Mutating a minibinder against a Fusobacteriales phosphoesterase

A tyrosine on one of the target's helices was the landmark of this site, lying between hydrophobic side chains and a group of charged ones. The target was a phosphoesterase from Fusobacteriales, possibly one domain of it, and the binder was a helical design of 67 residues. All structures and outcomes here were computed, and none was checked by experiment.

Target sequence: MKKILVLSDSHSYFDKVLKIFEKEKPDIVIGAGDGIKDIEELSYVYPKAKYYMVKGNCDFFDRSHNEENLFEIDGIKVFLTHGHLYDVKRTLNSIKEIGKKLNVSLIVFGHTHKPYIEKDGNMTLFNPGATKDGRYGIIILEQGNIELFHKQL

Starting binder: SRRYPSAREREQLIAAGFARLSPEELEFVARLSPWAEANGKSAEEVAERLRVQRANYGSEEARRRLR

Predicted complex (target, then binder):
């Protein structure tokens, strides 16, 4: 069993990021942008966890992190993006199209500040909501099964 | 809100090998301070997190970010 903490849009609320991490004690952290400094600094405090992160539209200072990341956890292929490049505030069509072309099981995004989950065939779209508002996601991976939860402080 | 290390905190960080802190390191300490107080962390425990931060600035990724 692997426990994944999903954060997005922390917007410098580092204290909330730390509080959530300490409560949930995850194996893996996914940062979906607009607070990449909060996720980097979290990795300095808790370096034993595994971190995946992307920059968002507000992370334009001195960051060299990618705006997209494609990776695999226990056979689950994940596309991570903030979502601003795919116009997710207006439609999910472009981000779904890219996820299908990449043949991913999970799309993790942010930007809208709204918790969201949608199953589209064998692909799931997941937005944890804004961590600045105390919202976050938990994903439990066990023996090929994926459970996704929206949580709040 | 940011705050800077107190004189006592600064002395303890100097003793732990941090005689000079970059603006980014000072900001990290200030942001970490509420966590340290809430969890009863010593100055040495804070210094250890600064060591992790510095180690990451020594990486190729961290150096690219400093440009």
């Amino acid at each position: 069993m692997k426990k994944i903490l999903v954060l997005s849009d922390s917007h410098s609320y580092f204290d909330k990021v730390l509080k959530i991490f300490e409560k949930e004690k995850p194996d893996i952290v996914i940062g979906a942008g607009d607070g990449i400094k909060d996720i980097e600094e979290l990795s300095y405090v808790y370096p034993k966890a595994k971190y995946y992160m992307v920059k968002g539209n507000c992370d334009f200072f001195d960051r060299s992190h990618n705006e997209e990341n494609l990776f695999e956890i226990d056979g689950i292929k994940v596309f991570l993006t903030h979502g601003h490049l795919y116009d997710v505030k207006r439609t999910l069509n472009s981000i779904k199209e890219i996820g299908k072309k990449l043949n991913v099981s999970l799309i993790v995004f942010g930007h809208t500040h709204k918790p969201y989950i949608e199953k589209d065939g064998n692909m799931t779209l997941f937005n944890p909501g804004a961590t600045k508002d105390g919202r976050y996601g938990i994903i439990i991976l066990e023996q090929g099964n994926i459970e996704l939860f929206h949580k709040q402080l | 809100s940011r705050r800077y290390p107190s004189a006592r905190e600064r002395e303890q960080l100097i003793a732990a090998g941090f005689a000079r802190l970059s603006p980014e390191e000072l900001e990290f300490v200030a942001r970490l301070s509420p966590w340290a107080e809430a969890n009863g962390k010593s100055a040495e425990e804070v210094a250890e997190r600064l060591r992790v931060q510095r180690a990451n600035y020594g990486s190729e990724e961290a150096r690219r970010r400093l440009r």

Residues below belong to the binder unless marked as the target's. Each trial was compared with the working design, meaning the best one up to that point.

Trial 1 was Gln53Tyr/Asn56Ile/Glu61Ser. Gln53 and Asn56, in helix 3, lay against target Tyr44, while Glu61 in helix 4 had no lasting contact. Predicted binding was weaker, and the variant could not be placed reliably. Bulkier groups may have crowded the tyrosine.

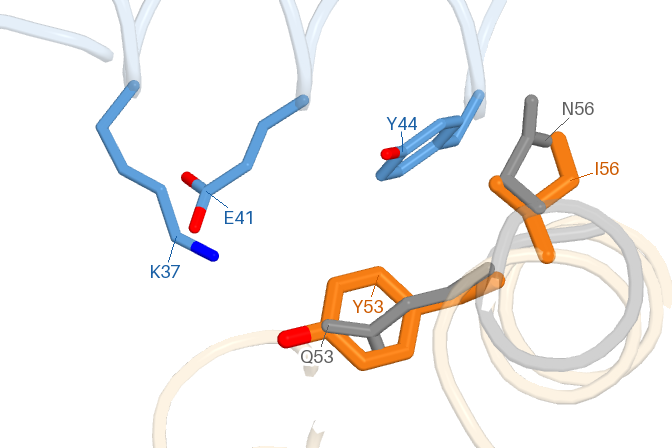
Gln53Tyr and Asn56Ile near target Lys37, Glu41 and Tyr44, with old side chains gray, new ones orange and target residues blue. Each close-up shows one of several predicted models, with close polar atoms joined by dashes; some don't hold up in repeat predictions, and the text doesn't count them.

Trial 2, Pro23Glu/Pro34Lys, replaced two helix 2 prolines, neither in steady contact with the target. It scored below the working design, with an uncertain binding position. No direct contact explained this, though the prolines may have helped shape the helix.

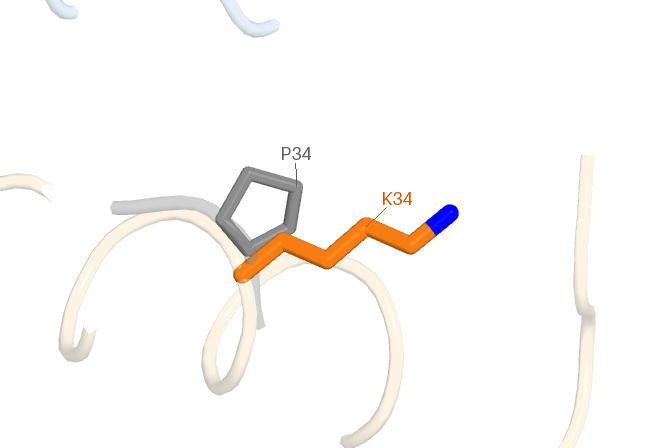
Pro34Lys, with the variant overlaid on the earlier pose and no target residue near enough to draw.

Trial 3 combined Pro34Lys/Val52Arg, of which only Val52 had rested on the target, at Tyr44. The predicted effect was negative. No dependable complex emerged to show why.

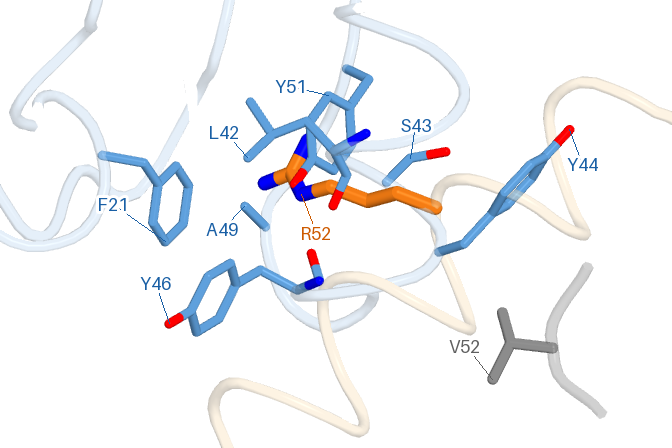
Val52Arg overlaid on the earlier pose, near target Ser43, Tyr44 and Tyr46.

In trial 4, Phe28Arg/Asn56Trp, the old phenylalanine in helix 2 sat among target Phe14, Glu41, Tyr44 and Val45, and the asparagine touched the same tyrosine. The modelled interface deteriorated and lost its defined arrangement. Burying a charge in that largely hydrophobic patch was a plausible cost, although the tryptophan could also have contributed.

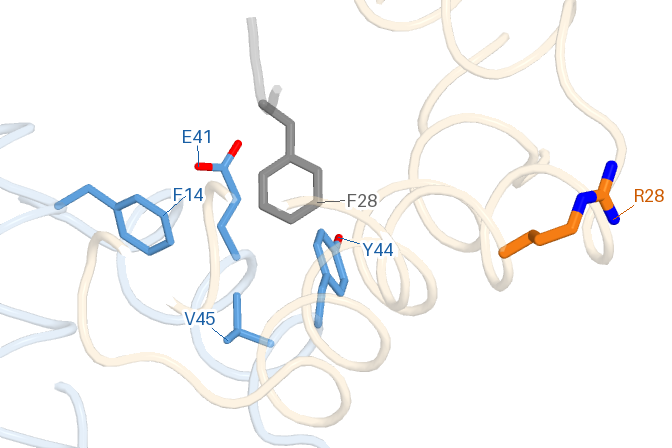
Phe28Arg overlaid on the earlier pose, with target Phe14, Glu41, Tyr44 and Val45.

Trial 5, Ile14Ala/Glu24Pro, changed residues in helices 1 and 2 that made no steady contact. The result was a predicted gain, and both mutations were kept. Neither new residue engaged the target, so the benefit was presumably indirect, perhaps from proline stiffening the start of helix 2.

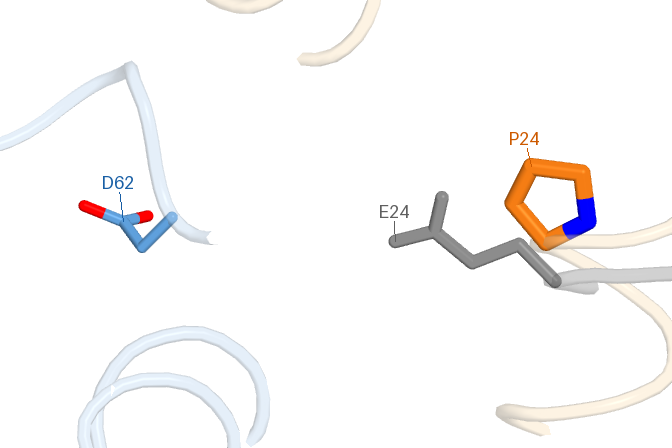
Glu24Pro with target Asp62.

Trial 6 was Arg31Trp/Pro34Arg. Arg31 in helix 2 leaned on target Phe14 and formed salt bridges with target Asp38 and Glu41, despite the like charge of target Lys37 nearby. Pro34 by now touched target Asp15. Predicted binding was much weaker, with no trustworthy pose. Tryptophan cannot form salt bridges, which offered a likely reason, though its effect was not isolated.

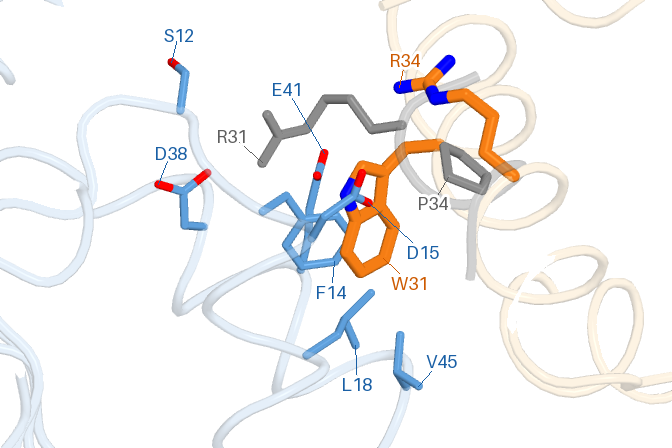
Arg31Trp and Pro34Arg overlaid on the earlier pose, near target Phe14, Asp15, Asp38 and Glu41.

Trial 7, Pro34Lys/Val52Arg/Gln53Phe, altered the proline on target Asp15 and two residues on target Tyr44. It scored above the working design and replaced it. The binder shifted, setting Lys34 against target Asp15, Arg52 against target Val45 and Phe53 against target Tyr44. Asn39 gained a hydrogen bond to target Lys19, Trp35 exchanged target Glu22 and Val45 for Asp15, and Phe28 left the tyrosine. Since the first two mutations had scored poorly in trial 3, aromatic packing by Phe53 was an attractive explanation, but the background had changed too.

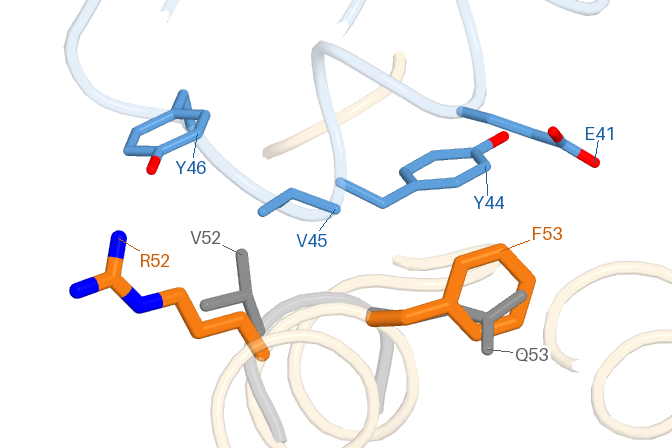
Val52Arg and Gln53Phe near target Glu41, Tyr44 and Val45, with the old binder overlaid on the new pose.

Trial 8, Pro24Ala/Lys34Pro, removed a proline without target contacts and the lysine on target Asp15. A predicted loss followed. Ala24 remained free of the target, and Pro34 only grazed the aspartate. Either the missing positive charge or a looser helix start could have been responsible.

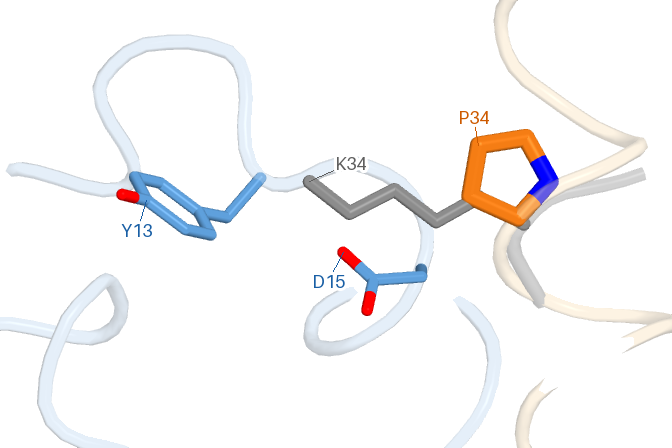
Lys34Pro beside target Tyr13 and Asp15.

Trial 9 was Arg52Lys/Leu66Lys. Arg52 had rested on target Val45, and Leu66, in the tail, on target Glu40, Tyr51 and Met53. Predicted binding was essentially unchanged, so the working design stayed. Lys52 kept the valine contact, whereas Lys66 disengaged and Arg65 stopped packing against target Pro47. Those tail contacts apparently mattered little, unless Lys52 compensated.

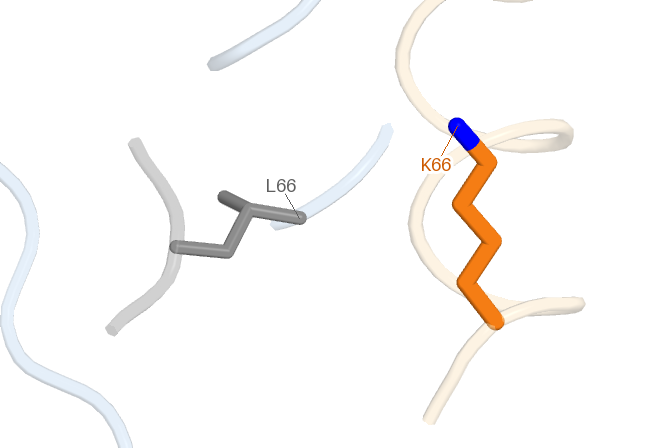
Leu66Lys, with the old binder overlaid on the new pose and no target residue within drawing range.

Trial 10, Lys34Pro/Arg52Trp/Phe53Tyr, replaced residues touching target Asp15, Val45 and Tyr44, respectively. The modelled interface deteriorated sharply, leaving the binder's position unresolved. Lost positive charge and added bulk beside the target tyrosine were both possible causes.

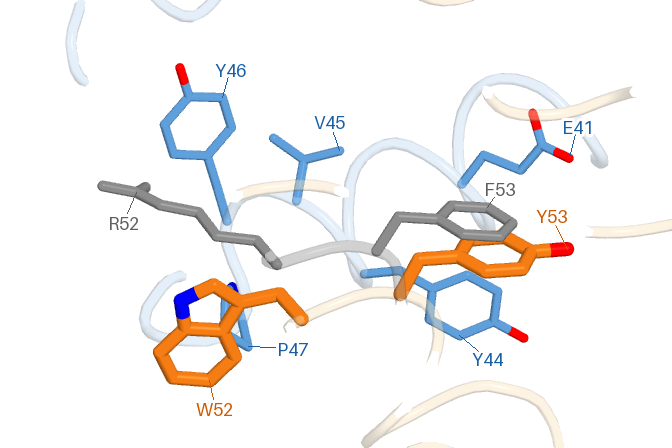
Arg52Trp and Phe53Tyr near target Tyr44, Val45 and Pro47.

Trial 11 made Ala62Met/Arg65Tyr in helix 4. Ala62 had touched target Tyr44, while Arg65 lay against target Pro47 and hydrogen bonded to its backbone. The predicted effect was negative. Neither replacement held a contact, and Leu66 lost target Met53, suggesting that this end of the binder no longer sat as closely.

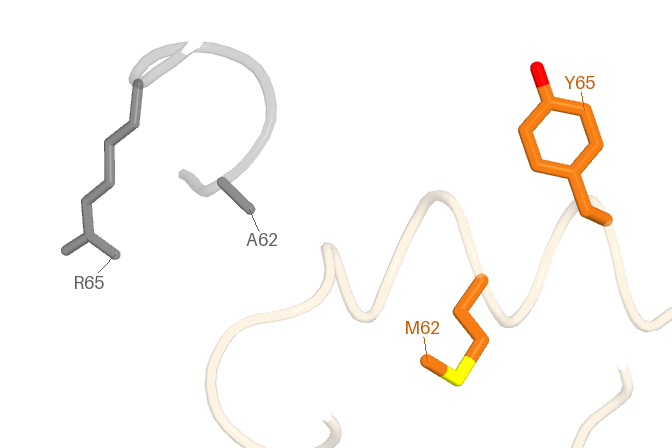
Ala62Met and Arg65Tyr, with the old binder overlaid on the new pose and no target residue close enough to show.

Trial 12, Arg52Tyr/Leu66Asn, changed the arginine on target Val45 and the leucine on target Glu40, Tyr51 and Met53. The variant scored below the working design. Tyr52 met target Tyr44 and Pro47, and Asn66 hydrogen bonded to target Ser43 while retaining the methionine contact. Some contacts appeared elsewhere, but Phe28 lost target Phe14 and Asn39 lost target Lys19, which may have outweighed them.

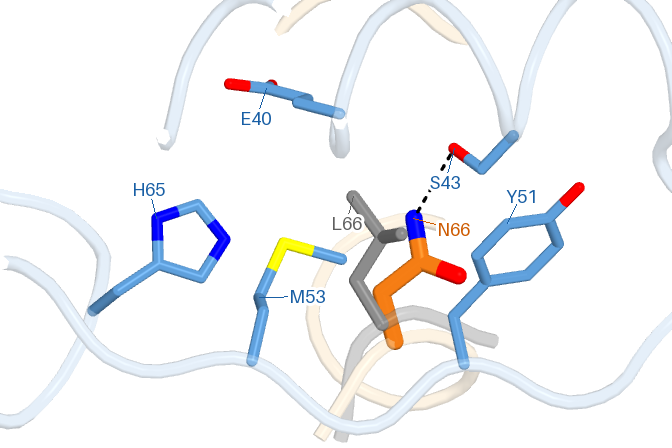
Leu66Asn among target Glu40, Ser43, Tyr51, Met53 and His65.

In trial 13, Leu32Ile/Phe53Leu, the old leucine in helix 2 only brushed target Phe14 and Leu18, and the phenylalanine lay on target Tyr44. The predicted loss was large, and no reliable placement was found. This fitted a role for the phenyl ring, although the branching of isoleucine might also have disturbed helix 2.

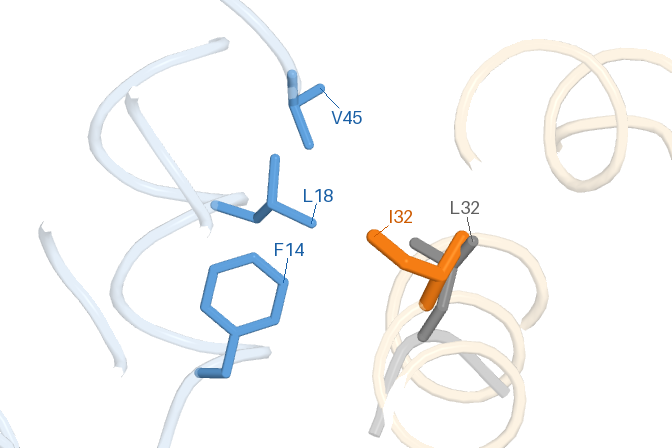
Leu32Ile near target Phe14, Leu18 and Val45.

Trial 14, Glu9Met/Glu45Asp, involved glutamates in helices 1 and 3 with no persistent target partner. Predicted binding was stronger, and both mutations were carried forward. The new residues also lacked partners, so the contacts did not explain the gain.

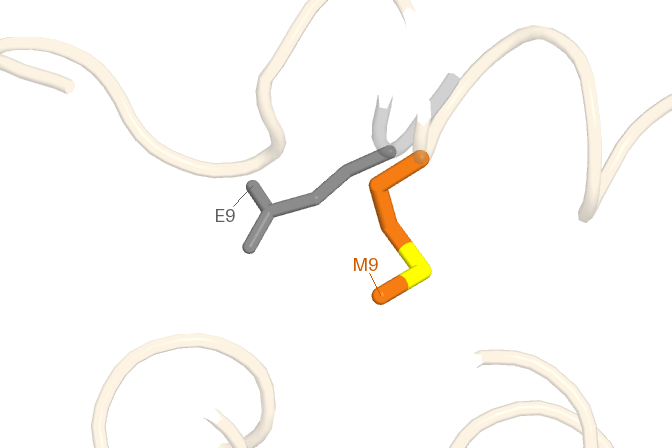
Glu9Met, with no target residue near enough to appear.

Trial 15 was Trp35Val/Asn39Trp/Arg65Val. Trp35 had covered target Asp15 and Leu18, Asn39 touched target Lys19, and Arg65 bonded to the backbone of target Pro47. The variant scored far below the working design and had no credible pose. Valine could supply neither tryptophan's broad surface nor arginine's side-chain hydrogen bond, but any of the three changes might have dominated.

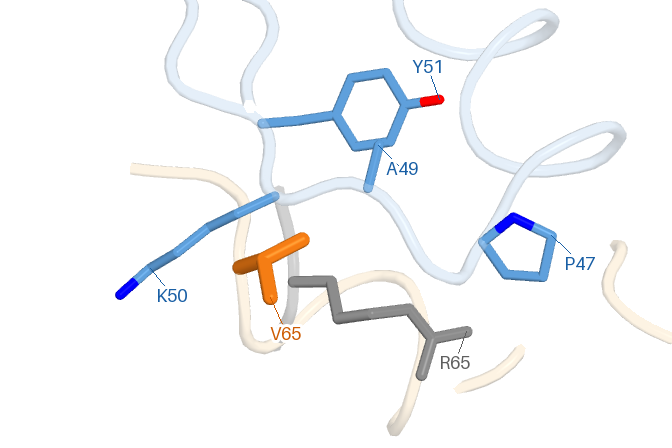
Arg65Val near target Pro47, Ala49, Lys50 and Tyr51.

Trial 16, Val29Ala/Glu37Arg, changed two helix 2 residues without stable target contacts. The modelled interface improved, and this became the working design. Neither replacement engaged the target, but Lys34 gained a salt bridge to target Asp15. Possibly Glu37, about a turn away, had been competing for the lysine, or alanine steadied the helix.

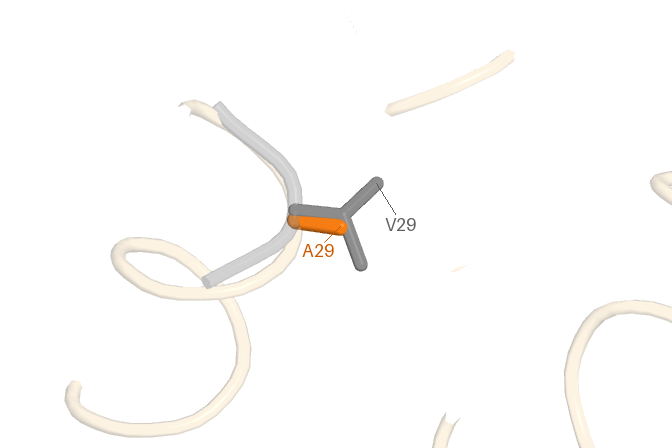
Val29Ala, with no target residue close enough to include.

Trial 17 introduced Arg49Met/Arg52Trp in helix 3. Both arginines had touched target Val45, and Arg49 also formed a salt bridge with target Glu22. The predicted effect was strongly negative. Met49 lay against target Leu18, Val45 and Tyr46, and Trp52 against target Val45 and Pro47. This packing apparently could not make up for losing the salt bridge, the hydrogen bond from Asn39 to target Lys19, and the contact of Asn56 with target Pro47.

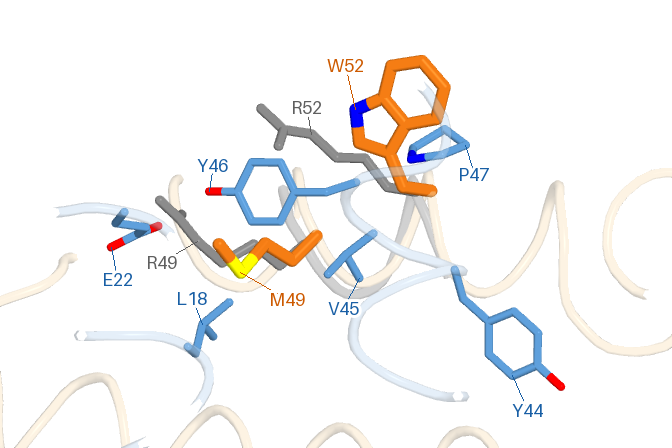
Arg49Met and Arg52Trp with target Leu18, Glu22, Val45, Tyr46 and Pro47.

Trial 18, Arg52Ile/Tyr57Pro, replaced the arginine on target Val45 and a loop tyrosine on target Tyr44. Predicted binding was far weaker. The binder adopted a different pose, with Ile52 on target Tyr44 and Pro47, and Pro57 making no steady contact. Removing a ring while constraining the loop may have contributed.

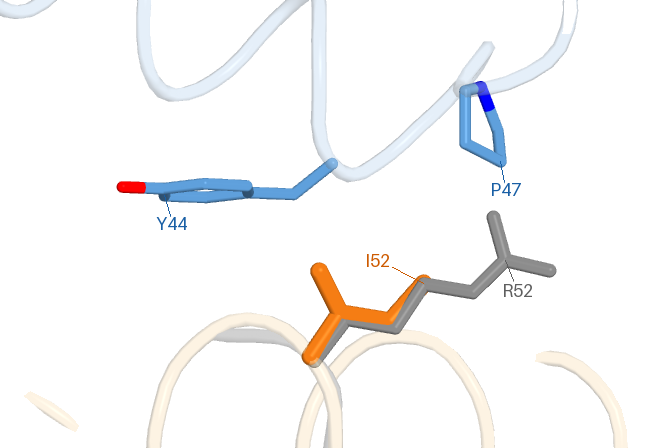
Arg52Ile near target Tyr44 and Pro47, with the old binder overlaid on the new pose.

The best design overall came from trial 16, with predicted binding far stronger than at the start. It carried Glu9Met/Ile14Ala/Glu24Pro/Val29Ala/Pro34Lys/Glu37Arg/Glu45Asp/Val52Arg/Gln53Phe.

Final binder: SRRYPSARMREQLAAAGFARLSPPELEFAARLSKWARANGKSAEDVAERLRRFRANYGSEEARRRLR

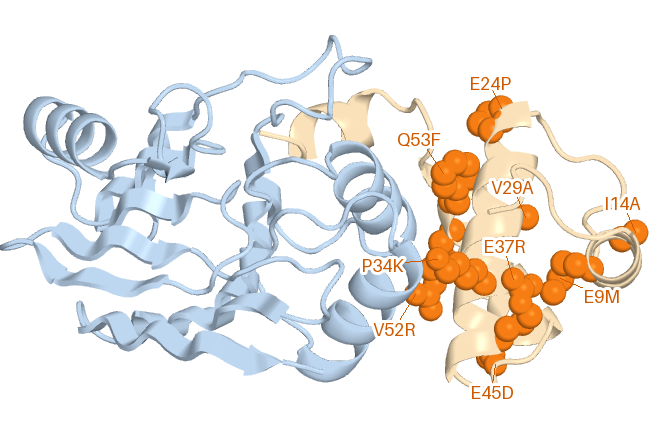
The whole final complex, with the target pale blue, the binder pale orange and side chains that differ from the start as orange spheres.

The predictions favored a binder that surrounded target Tyr44 with aromatic Phe53 and Tyr57, small Ala62, and Asn56, which hydrogen bonded to its backbone. They also favored large aromatics on the neighbouring hydrophobic patch, with Phe28 on target Phe14 and Val45, and Trp35 on target Leu18. Around these, positive side chains met the target's acids: Arg31 paired with target Glu41, Lys34 with target Asp15 and Arg49 with target Glu22. Asn39 and Arg65 added hydrogen bonds, and a long, basic residue suited position 52 in the final pose. Position 66 appeared more tolerant, and several gains came from outside the interface.

Because mutations always came in groups, the warnings remained tentative. The predictions went against variants that traded interface arginines for hydrophobic or aromatic residues, removed the contacting rings, put tyrosine at position 53, or enlarged positions 56 and 62 beside the target's tyrosine.